User: The target is the ribosomal-protein-alanine N-acetyltransferase of Pseudovibrio sp. Tun.PSC04-5.I4: MATIPIPQTVHIHELAESDAIDLLKFERANKSFFEKWVPARTEDYFELESLKEIIRELVMDEDHFFLVRNEEYQLIGRINLRAAGASTDGGAELGYRIGEAFGGKGFAKASTLALIQHLKAEGGPSSLIAFAAVNNPASSSVLKACGFQQDATGTKSVQLNDQTLTLHKYTRLLEA

The starting antibody Fv, numbered sequentially along each chain, is: VH: EVQLLESGGDLIQPGGSLRLSCAASGVTSSILQTSWVRQAPGKGLEWVSIIRPNGKIYYADSVKGRFTISRDNSKNTLYLQMHSLRAEDTAVYYCARYLYSRYKFVWGKGTTVTVSS VL: DIVMTQSPSFLSASVGDRVTITCRASQGIKNQLAWYQQKPGKAPKLLIQAAAILESGVPSRFSGSGSGTEFTLTISSLQPEDFATYYCQQYYSSPSTFGQGTKVEIK

Predicted complex (target, then binder):
């Protein structure tokens, strides 16, 4: 049945040093794809022994770094949660990246919902924020489908690869 | 937050030796990618030595064979052992650490080395 | 080593002027370039990372652009407190290297 939606089940867990080999493979496979949207990583990120040490730094950070896996337990994405501070207006900033082979299949929505459920269960921050580019309606659609609302007070511009991107801020309250 | 504090700068005669220290604080217990950068009076910034997360070490040609970078993870401290000091080694020495979670370098306040007879 | 070349080495401008400093890498560094401001007797202060990402607390008159081998720092309306020396730094490949600096003087 070519038109039947495939339910998206994902597993989300915090990054650990034991993920280094999977993470290295994932980052190498998606390097060029991710560099279109985010700043390039340094060369150390793509060398196994360096990446293990980098993961040790990330695990000790106040920010939270999550991995997303599919039902076959393949690594399909990452979610980062920047700890709340004055610049985030008290909300934790969410960012995600889904591997190119897994794009357009509902994984971004499933991953974001899984993170929200995890945070509610673990007593996470009181709110989340995220940014979506105005010219990328798929990104804002994912956020809206996950219960985010556009925050009219938060628009920013960033330069990426000789383009100026206008970003809209989105927020979601988690149960207080 | 990560903070870096250099120490060990001094006035020393040519041919002398000094050991600089860079203590890191602010919850991080390991020294991943940390480097020594120096600035001679009235001059620009010059990298001196770097240690990568995997332990690979690089030196500027001007200091090879005379300077040794090392680290002690139990003390969260980076060292620069300097031998055969020359007048041209006179500089403020900074340590700088790349934070992978923040995609940026954090700098110490510097320590001054003066090599003069 | 990747050689970083800044131009100009010196620049004199009036308050309110638009100032442009360029930085050229001897080989491609993608967007792994930082801009620093340094005032006499102080450690370098990070202005921009990843070629274009403005650091928190840095005035919006500062901006960066470029990728690959050509990069630009722009100050849209020069202020008296912008008198300083500016450095670019690549951190794409070890060793991380710096441009020679651009000293900006206010007329």
């Amino acid at each position: 049945m070519a038109t039947i939606p495939i339910p998206q089940t994902v597993h989300i867990h915090e990054l650990a040093e034991s993920d280094a080999i999977d993470l290295l493979k994932f980052e190498r496979a998606n390097k060029s794809f991710f560099e279109k949207w985010v700043p390039a990583r340094t060369e150390d990120y793509f060398e196994l022994e360096s990446l293990k040490e980098i993961i040790r730094e990330l695990v000790m950070d106040e920010d939270h770094f999550f991995l997303v896996r599919n039902e076959e337990y393949q690594l399909i994405g990452r979610i980062n949660l920047r700890a709340a501070g004055a610049s985030t207006d008290g909300g934790a900033e969410l960012g995600y990246r889904i591997g190119e082979a897994f794009g357009g299949k509902g994984f971004a929505k499933a991953s974001t919902l899984a993170l929200i459920q995890h945070l509610k269960a673990e007593g996470g921050p009181s709110s989340l924020i995220a940014f979506a580019a105005v010219n990328n309606p798929a990104s804002s659609s994912v956020l809206k489908a996950c219960g985010f609302q556009q925050d009219a007070t938060g628009t920013k511009s960033v330069q990426l690869n000789d383009q100026t991107l206008t970003l809209h801020k989105y927020t979601r309250l988690l149960e207080a | 937050e990560v903070q870096l504090l250099e120490s060990g700068g001094d006035l020393i005669q040519p041919g002398g030796s000094l050991r600089l220290s860079c203590a890191a604080s602010g919850v991080t217990s390991s020294i991943l990618q940390t480097s020594w950068v120096r600035q001679a009076p009235g001059k620009g910034l010059e990298w001196v030595s770097i240690i990568r997360p995997n332990g690979k070490i690089y030196y500027a040609d001007s200091v090879k064979g005379r300077f040794t970078i090392s680290r002690d993870n139990s003390k969260n401290t980076l060292y620069l052992q300097m031998h055969s000091l020359r007048a041209e080694d006179t500089a403020v020495y900074y340590c700088a650490r790349y934070l992978y979670s923040r995609y940026k370098f954090v700098w110490g306040k510097g320590t001054t080395v003066t090599v003069s007879s | 080593d990747i050689v970083m070349t800044q131009s100009p080495s010196f620049l004199s401008a009036s308050v309110g002027d638009r100032v442009t400093i360029t930085c050229r890498a001897s080989q491609g560094i993608k967007n792994q370039l930082a801009w620093y401001q340094q005032k006499p007797g102080k450690a370098p202060k990070l202005l921009i990372q990843a070629a274009a990402i403005l650091e928190s607390g840095v005035p919006s008159r500062f901006s960066g652009s470029g990728s690959g081998t050509e990069f630009t720092l722009t100050i849209s309306s020069l202020q008296p407190e912008d008198f300083a020396t500016y450095y670019c730094q690549q951190y794409y490949s070890s060793p991380s290297t710096f441009g020679q600096g651009t000293k900006v003087e206010i007329k």

Advisor: All structures and binding outcomes here are computed, not measured.

User: The first candidate is heavy-chain Y103E + light-chain S94T. Y103 in CDR-H3 hydrogen-bonds to target R41, and the backbone of S94 in CDR-L3 to target E43. Is binding unaffected?

Advisor: No, it is predicted to rise, and this becomes the baseline. E103 forms a salt bridge with R41, while T94 keeps the backbone bond to E43 and adds a side-chain one. Either gain could be responsible.

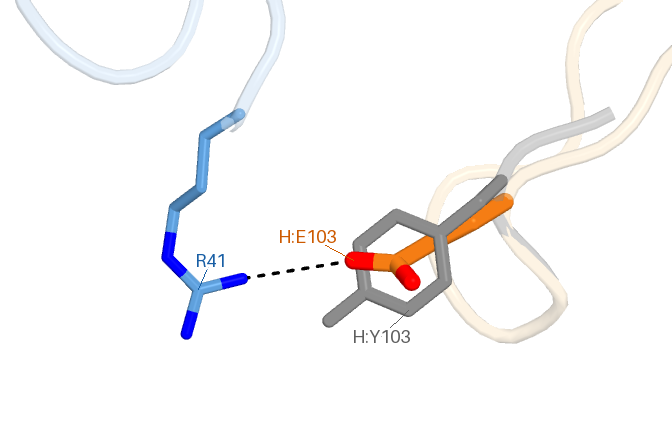
Heavy-chain Y103E beside target R41, with the old side chain gray, the new one orange and target residues blue. Throughout, dashed lines are the polar contacts of just the one model drawn; only those that persist from model to model count as bonds in the text.

User: Is the binder improved by heavy-chain Y100K + light-chain S93D? Y100 in CDR-H3 hydrogen-bonds to target D44 and E57 and rests against I54, while S93 in CDR-L3 grazes target E43.

Advisor: It appears not; predicted binding worsens sharply. The complex cannot be modelled reliably, so the new contacts are unknown. Losing the ring or placing an acid near E43 might be the cause.

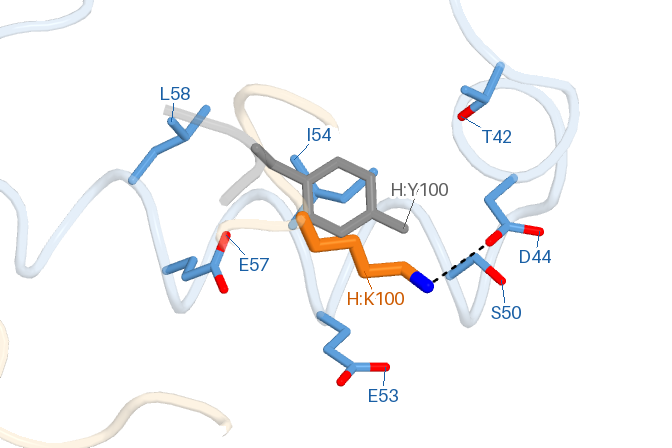
Heavy-chain Y100K with target D44, I54, E57 and their neighbours.

User: Is heavy-chain Q33Y + N54V with light-chain Q32L stronger than the baseline? Q33 in CDR-H1 skims target D44. N54 in CDR-H2 hydrogen-bonds to target E47 and touches E49 and S50. Q32 in CDR-L1 bonds to the target backbone at A40 and R41.

Advisor: Yes, it is predicted to be stronger, and all three edits carry forward. Y33 still only skims D44. V54 lies against E49, its backbone bonding to E53, and light-chain L32 meets A40 and T42. Nonpolar contact may suit these spots, though no edit is tested alone.

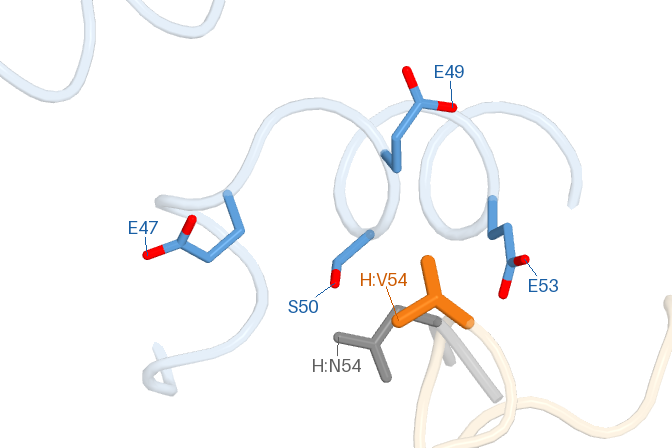
Heavy-chain N54V with target E47, E49, S50 and E53.

User: Would heavy-chain V54T + light-chain S93R hurt? V54 contacts target E49 and E53, and S93 grazes target E43.

Advisor: No, no real effect is expected, and the baseline stays. T54 touches E49 and S50, and R93 hardly reaches E43 despite their opposite charges. Threonine resembles valine in shape, which may explain the tolerance.

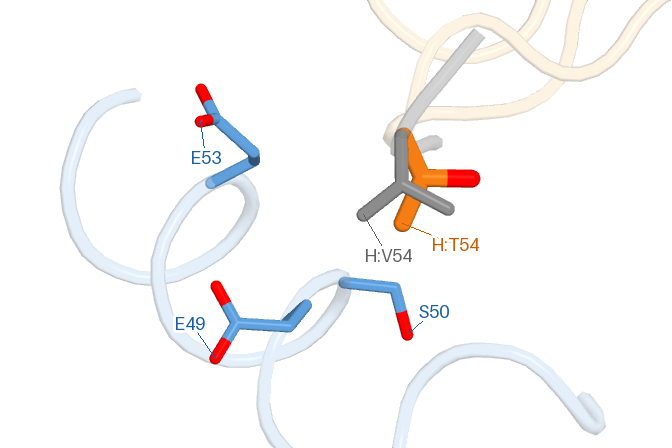
Heavy-chain V54T with target E49, S50 and E53.

User: Would heavy-chain L99S with light-chain A52G + S93G leave binding unchanged? L99 in CDR-H3 brushes target E57, A52 in CDR-L2 sits against target Q159, and S93 grazes target E43.

Advisor: No, predicted binding rises, making this the baseline. S99 still brushes E57, G93 has no lasting contact, and G52 makes a backbone-to-backbone hydrogen bond with Q159. Heavy-chain T28 also gains target M60, and heavy-chain R97 a salt bridge with E57. Smaller side chains may let the loops settle closer.

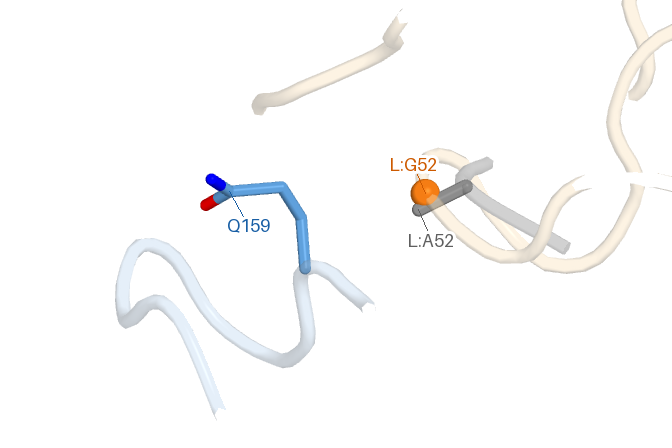
Light-chain A52G beside target Q159.

User: Does heavy-chain L32A + Y98Q improve the binder? L32 in CDR-H1 lies across target E53, I54 and E57, and Y98 in CDR-H3 covers target T42.

Advisor: It appears not; predicted binding falls steeply. A32 and Q98 make only glancing contact, and CDR-H1 loses target M60. Both edits remove nonpolar bulk, probably leaving the target's surface poorly covered.

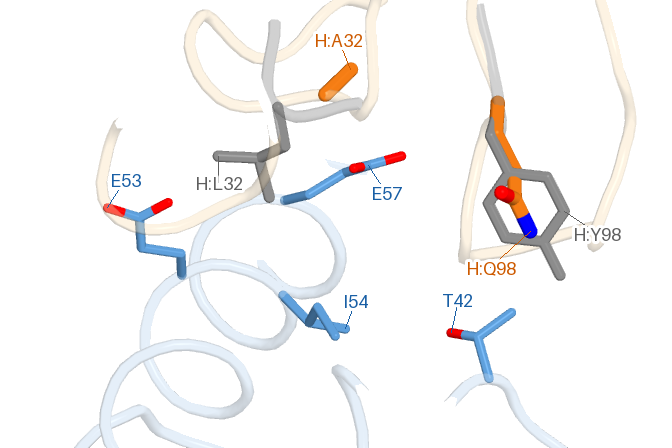
Heavy-chain L32A + Y98Q with target T42, E53, I54 and E57.

User: Does heavy-chain S30K + Y100K with light-chain A50T beat the baseline? S30 in CDR-H1 skims target E57, Y100 spans target D44, I54 and E57, and A50 in CDR-L2 touches target P39.

Advisor: No, it is predicted to be much weaker. K30 only brushes target M60, and T50 keeps P39. K100 forms a salt bridge with D44, bonds to T42 and touches I54, but loses E57. Matching the charge here apparently cannot replace the ring, though the other edits may contribute.

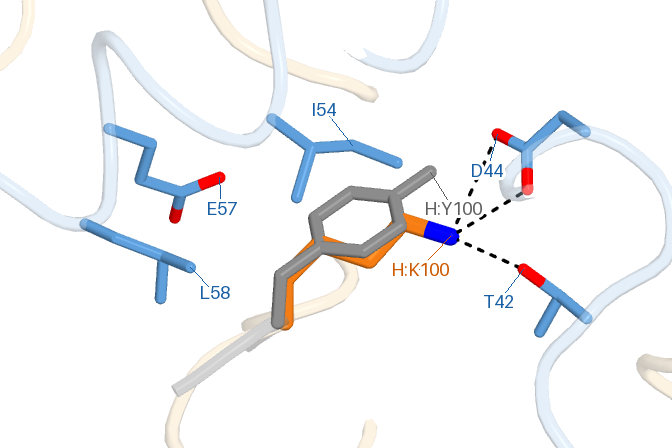
Heavy-chain Y100K with target T42, D44, I54, E57 and L58.

User: Would heavy-chain P53Y with light-chain L32W + S56L harm binding? P53 in CDR-H2 sits against target D44 and S50, L32 against target A40, and S56 in CDR-L2 grazes target S87.

Advisor: Yes, it is predicted to hurt badly. Y53 meets S50 and E53, W32 spreads over A40, R41 and T42, and L56 reaches S87. Yet CDR-H1 loses contacts with target M60 and E57, so the added bulk may shift the fit.

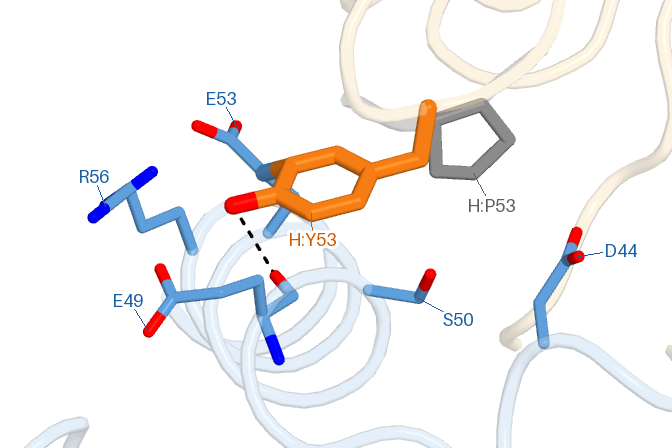
Heavy-chain P53Y with target D44, S50, E53 and their neighbours.

User: Is binding unaffected by heavy-chain S29H + P53R with light-chain A50G? S29 in CDR-H1 touches target M60, P53 target D44 and S50, and A50 target P39.

Advisor: No, a large drop is predicted. H29 keeps M60, G50 nearly loses P39, and R53 trades proline's contacts for a salt bridge with target E47. Proline's compact, rigid shape may matter more than that charge pairing.

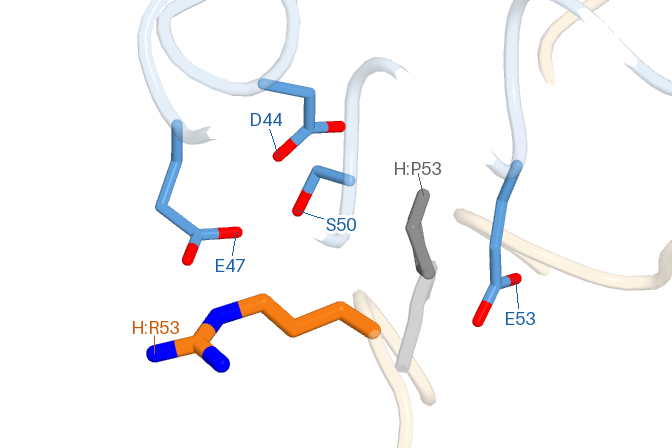
Heavy-chain P53R with target D44, E47, S50 and E53.

User: Is heavy-chain L32F + light-chain I53L an improvement? L32 covers target E53, I54 and E57, and I53 in CDR-L2 touches target P39 and V158.

Advisor: It appears not; modelled binding worsens. L53 keeps its contacts, but F32 loses I54. A flat ring may reach that residue less well than branched leucine.

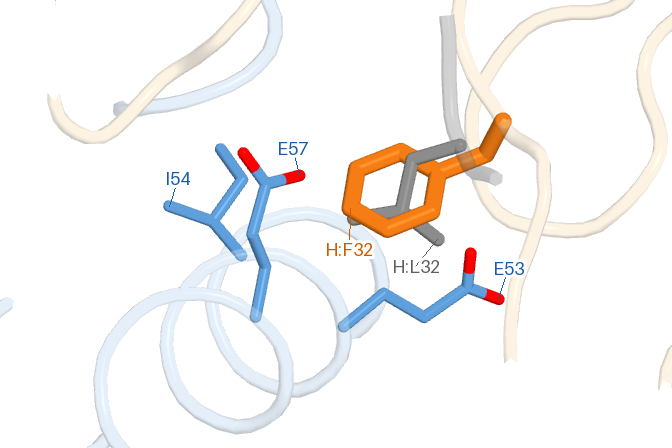
Heavy-chain L32F with target E53, I54 and E57.

User: Is heavy-chain L32W + light-chain G52T stronger than the baseline? L32 sits on that same patch, and G52 bonds to the backbone of target Q159.

Advisor: No, the prediction is weaker. W32 hydrogen-bonds to target E53 but loses I54 and E57, while T52 touches Q159 without the backbone bond. Either may be too large for its site.

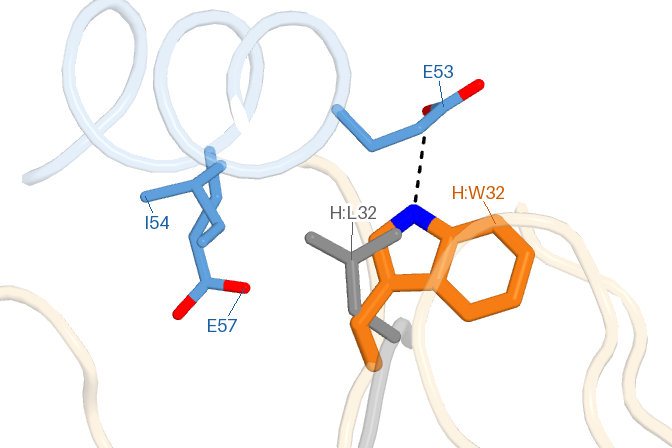
Heavy-chain L32W with target E53, I54 and E57.

User: Would heavy-chain P53Y + E103H with light-chain L32D hurt? P53 contacts target D44 and S50, E103 pairs with target R41, and L32 touches target A40.

Advisor: Yes, it is expected to hurt greatly. Y53 keeps D44 and S50, but H103 loses the salt bridge and D32 scarcely meets A40. Aspartate probably suits that nonpolar contact poorly, though the edits cannot be separated.

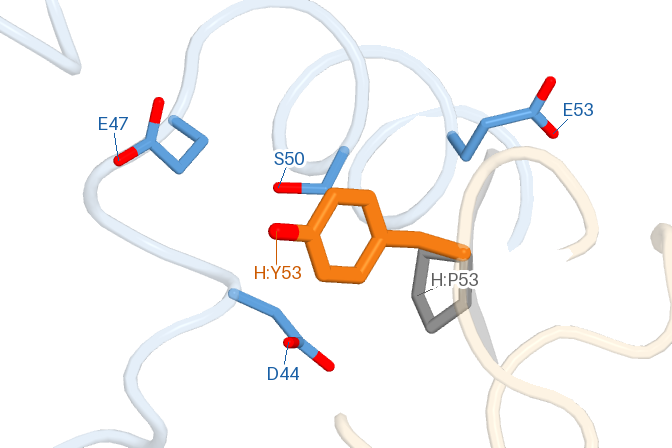
Heavy-chain P53Y with target D44, E47, S50 and E53.

User: Would light-chain N31S + A50V leave binding as it is? N31 in CDR-L1 hydrogen-bonds to target N161 and the A40 backbone, and both residues touch target P39.

Advisor: No, predicted binding drops. V50 keeps P39, but S31 only grazes N161. Serine is probably too short to link the target's two loops as asparagine does.

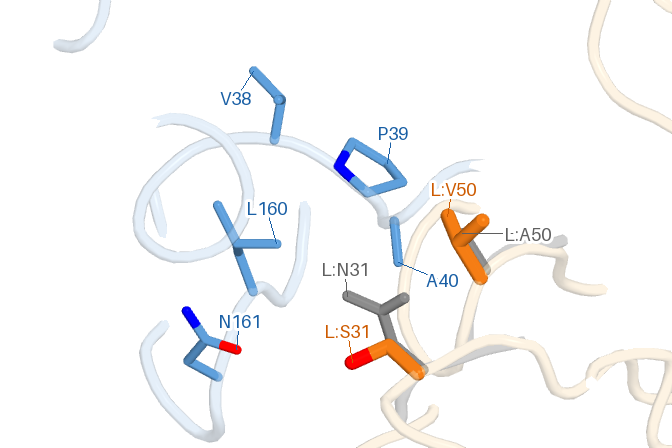
Light-chain N31S + A50V with target P39, A40, N161 and their neighbours.

User: Does heavy-chain L32D + S101N with light-chain K30V help? L32 covers target E53, I54 and E57. S101 in CDR-H3 hydrogen-bonds to target D61 and touches F65, and K30 in CDR-L1 forms a salt bridge with target E35.

Advisor: It appears not; computed binding worsens. D32 retains only E53, a like charge. N101 keeps D61 and its backbone bonds to target R82, but F65 is lost. V30 touches E35 without the salt bridge. Repulsion and the lost charge pair are both plausible causes.

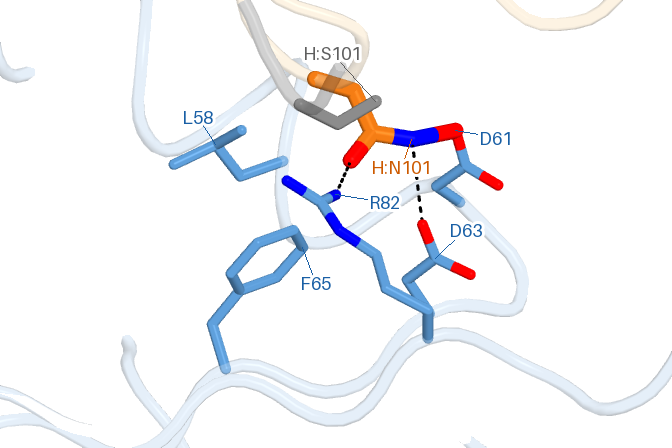
Heavy-chain S101N with target D61, F65, R82 and their neighbours.

User: Is heavy-chain Y100L + light-chain G52L stronger than the baseline? Y100 bonds to target D44 and E57 and touches I54, and G52 bonds to target Q159.

Advisor: No, it is predicted to be far weaker. L100 touches D44 and I54 but loses its hydrogen bonds. L52 meets Q159, L160 and N161 without the backbone bond. Greasy contact seemingly cannot make up for those polar links.

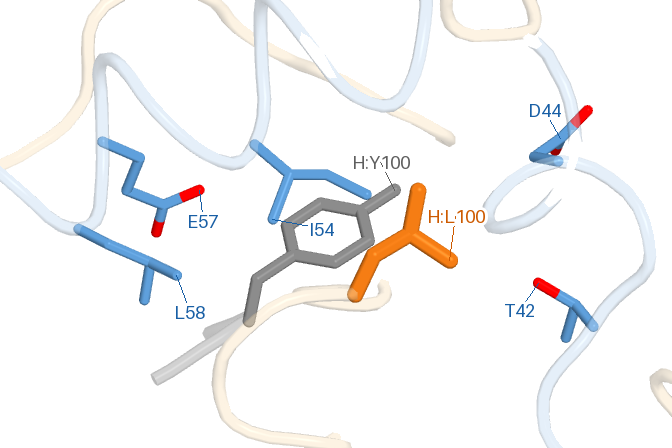
Heavy-chain Y100L with target T42, D44, I54, E57 and L58.

User: Would heavy-chain I31L + T34A + E103Q be harmful? I31 and T34 in CDR-H1 have no lasting target contact, and E103 pairs with target R41.

Advisor: No, the predictions show no real effect, and the baseline stays. L31 and A34 remain off the target, and Q103 only brushes P39, A40 and R41. The salt bridge therefore seems dispensable.

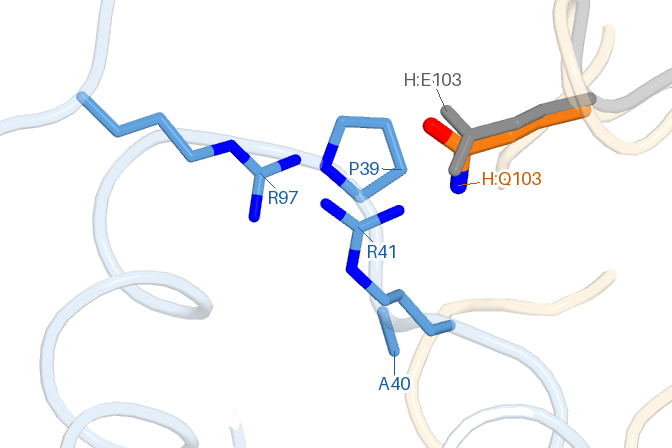
Heavy-chain E103Q with target P39, A40, R41 and R97.

User: Is binding unaffected by heavy-chain L32Y + P53Q + S101I? L32 contacts target E53, I54 and E57, P53 target D44 and S50, and S101 target D61 and F65.

Advisor: No, it is predicted to drop sharply. Y32 keeps only E53, and Q53 retains D44 and S50. I101 touches E57, L58 and D61 but lacks serine's hydrogen bond. These losses, or the missing proline, could explain the fall.

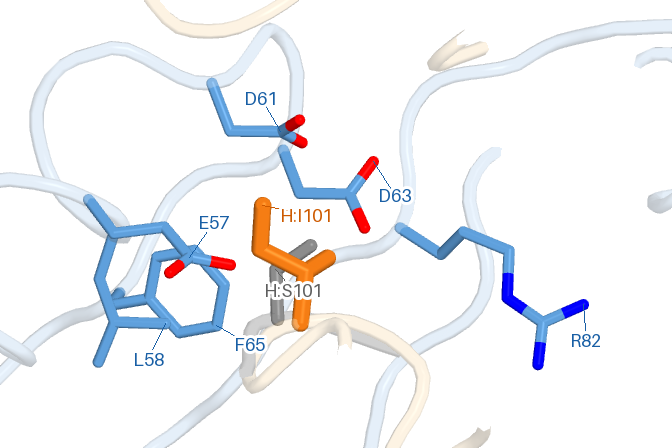
Heavy-chain S101I with target E57, L58, D61, F65 and their neighbours.

User: Which design is best overall, and what does this target want?

Advisor: The fifth candidate, carrying heavy-chain Q33Y + N54V + L99S + Y103E and light-chain Q32L + A52G + S93G + S94T. Its interface is modelled with confidence, and it is predicted to bind far better than the start.

Its sequence is: VH: EVQLLESGGDLIQPGGSLRLSCAASGVTSSILYTSWVRQAPGKGLEWVSIIRPVGKIYYADSVKGRFTISRDNSKNTLYLQMHSLRAEDTAVYYCARYSYSREKFVWGKGTTVTVSS VL: DIVMTQSPSFLSASVGDRVTITCRASQGIKNLLAWYQQKPGKAPKLLIQAAGILESGVPSRFSGSGSGTEFTLTISSLQPEDFATYYCQQYYGTPSTFGQGTKVEIK

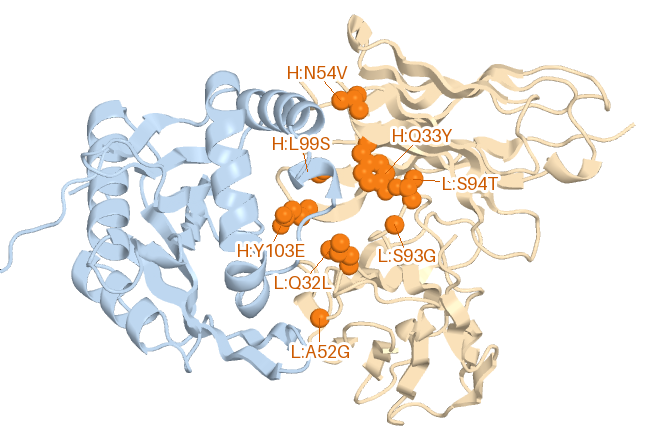
The final complex, with the target pale blue, the binder pale orange and side chains that differ from the start as orange spheres.

Because edits came in groups, single-position preferences are inferences. On the heavy chain, the predictions favor L32 against target E53, I54 and E57, and Y100 joining that helix to D44 through its ring and hydrogen bonds. They also favor compact P53, Y98 over target T42, and small, polar S101 at target D61. R52, R97 and R102 supply salt bridges to the target's acids. Position 54 accepts valine or threonine, and position 103 glutamate or glutamine.

On the light chain, they favor K30 at target E35, N31 linking target A40 and N161, leucine at 32, alanine at 50, and glycine at 52 for the backbone bond to target Q159.

The predictions argue against shrinking, enlarging or charging heavy-chain L32, replacing heavy-chain P53 or Y100, and adding bulk at light-chain 52. Although this surface is acidic, they do not favor giving up a close-fitting side chain for a new salt bridge.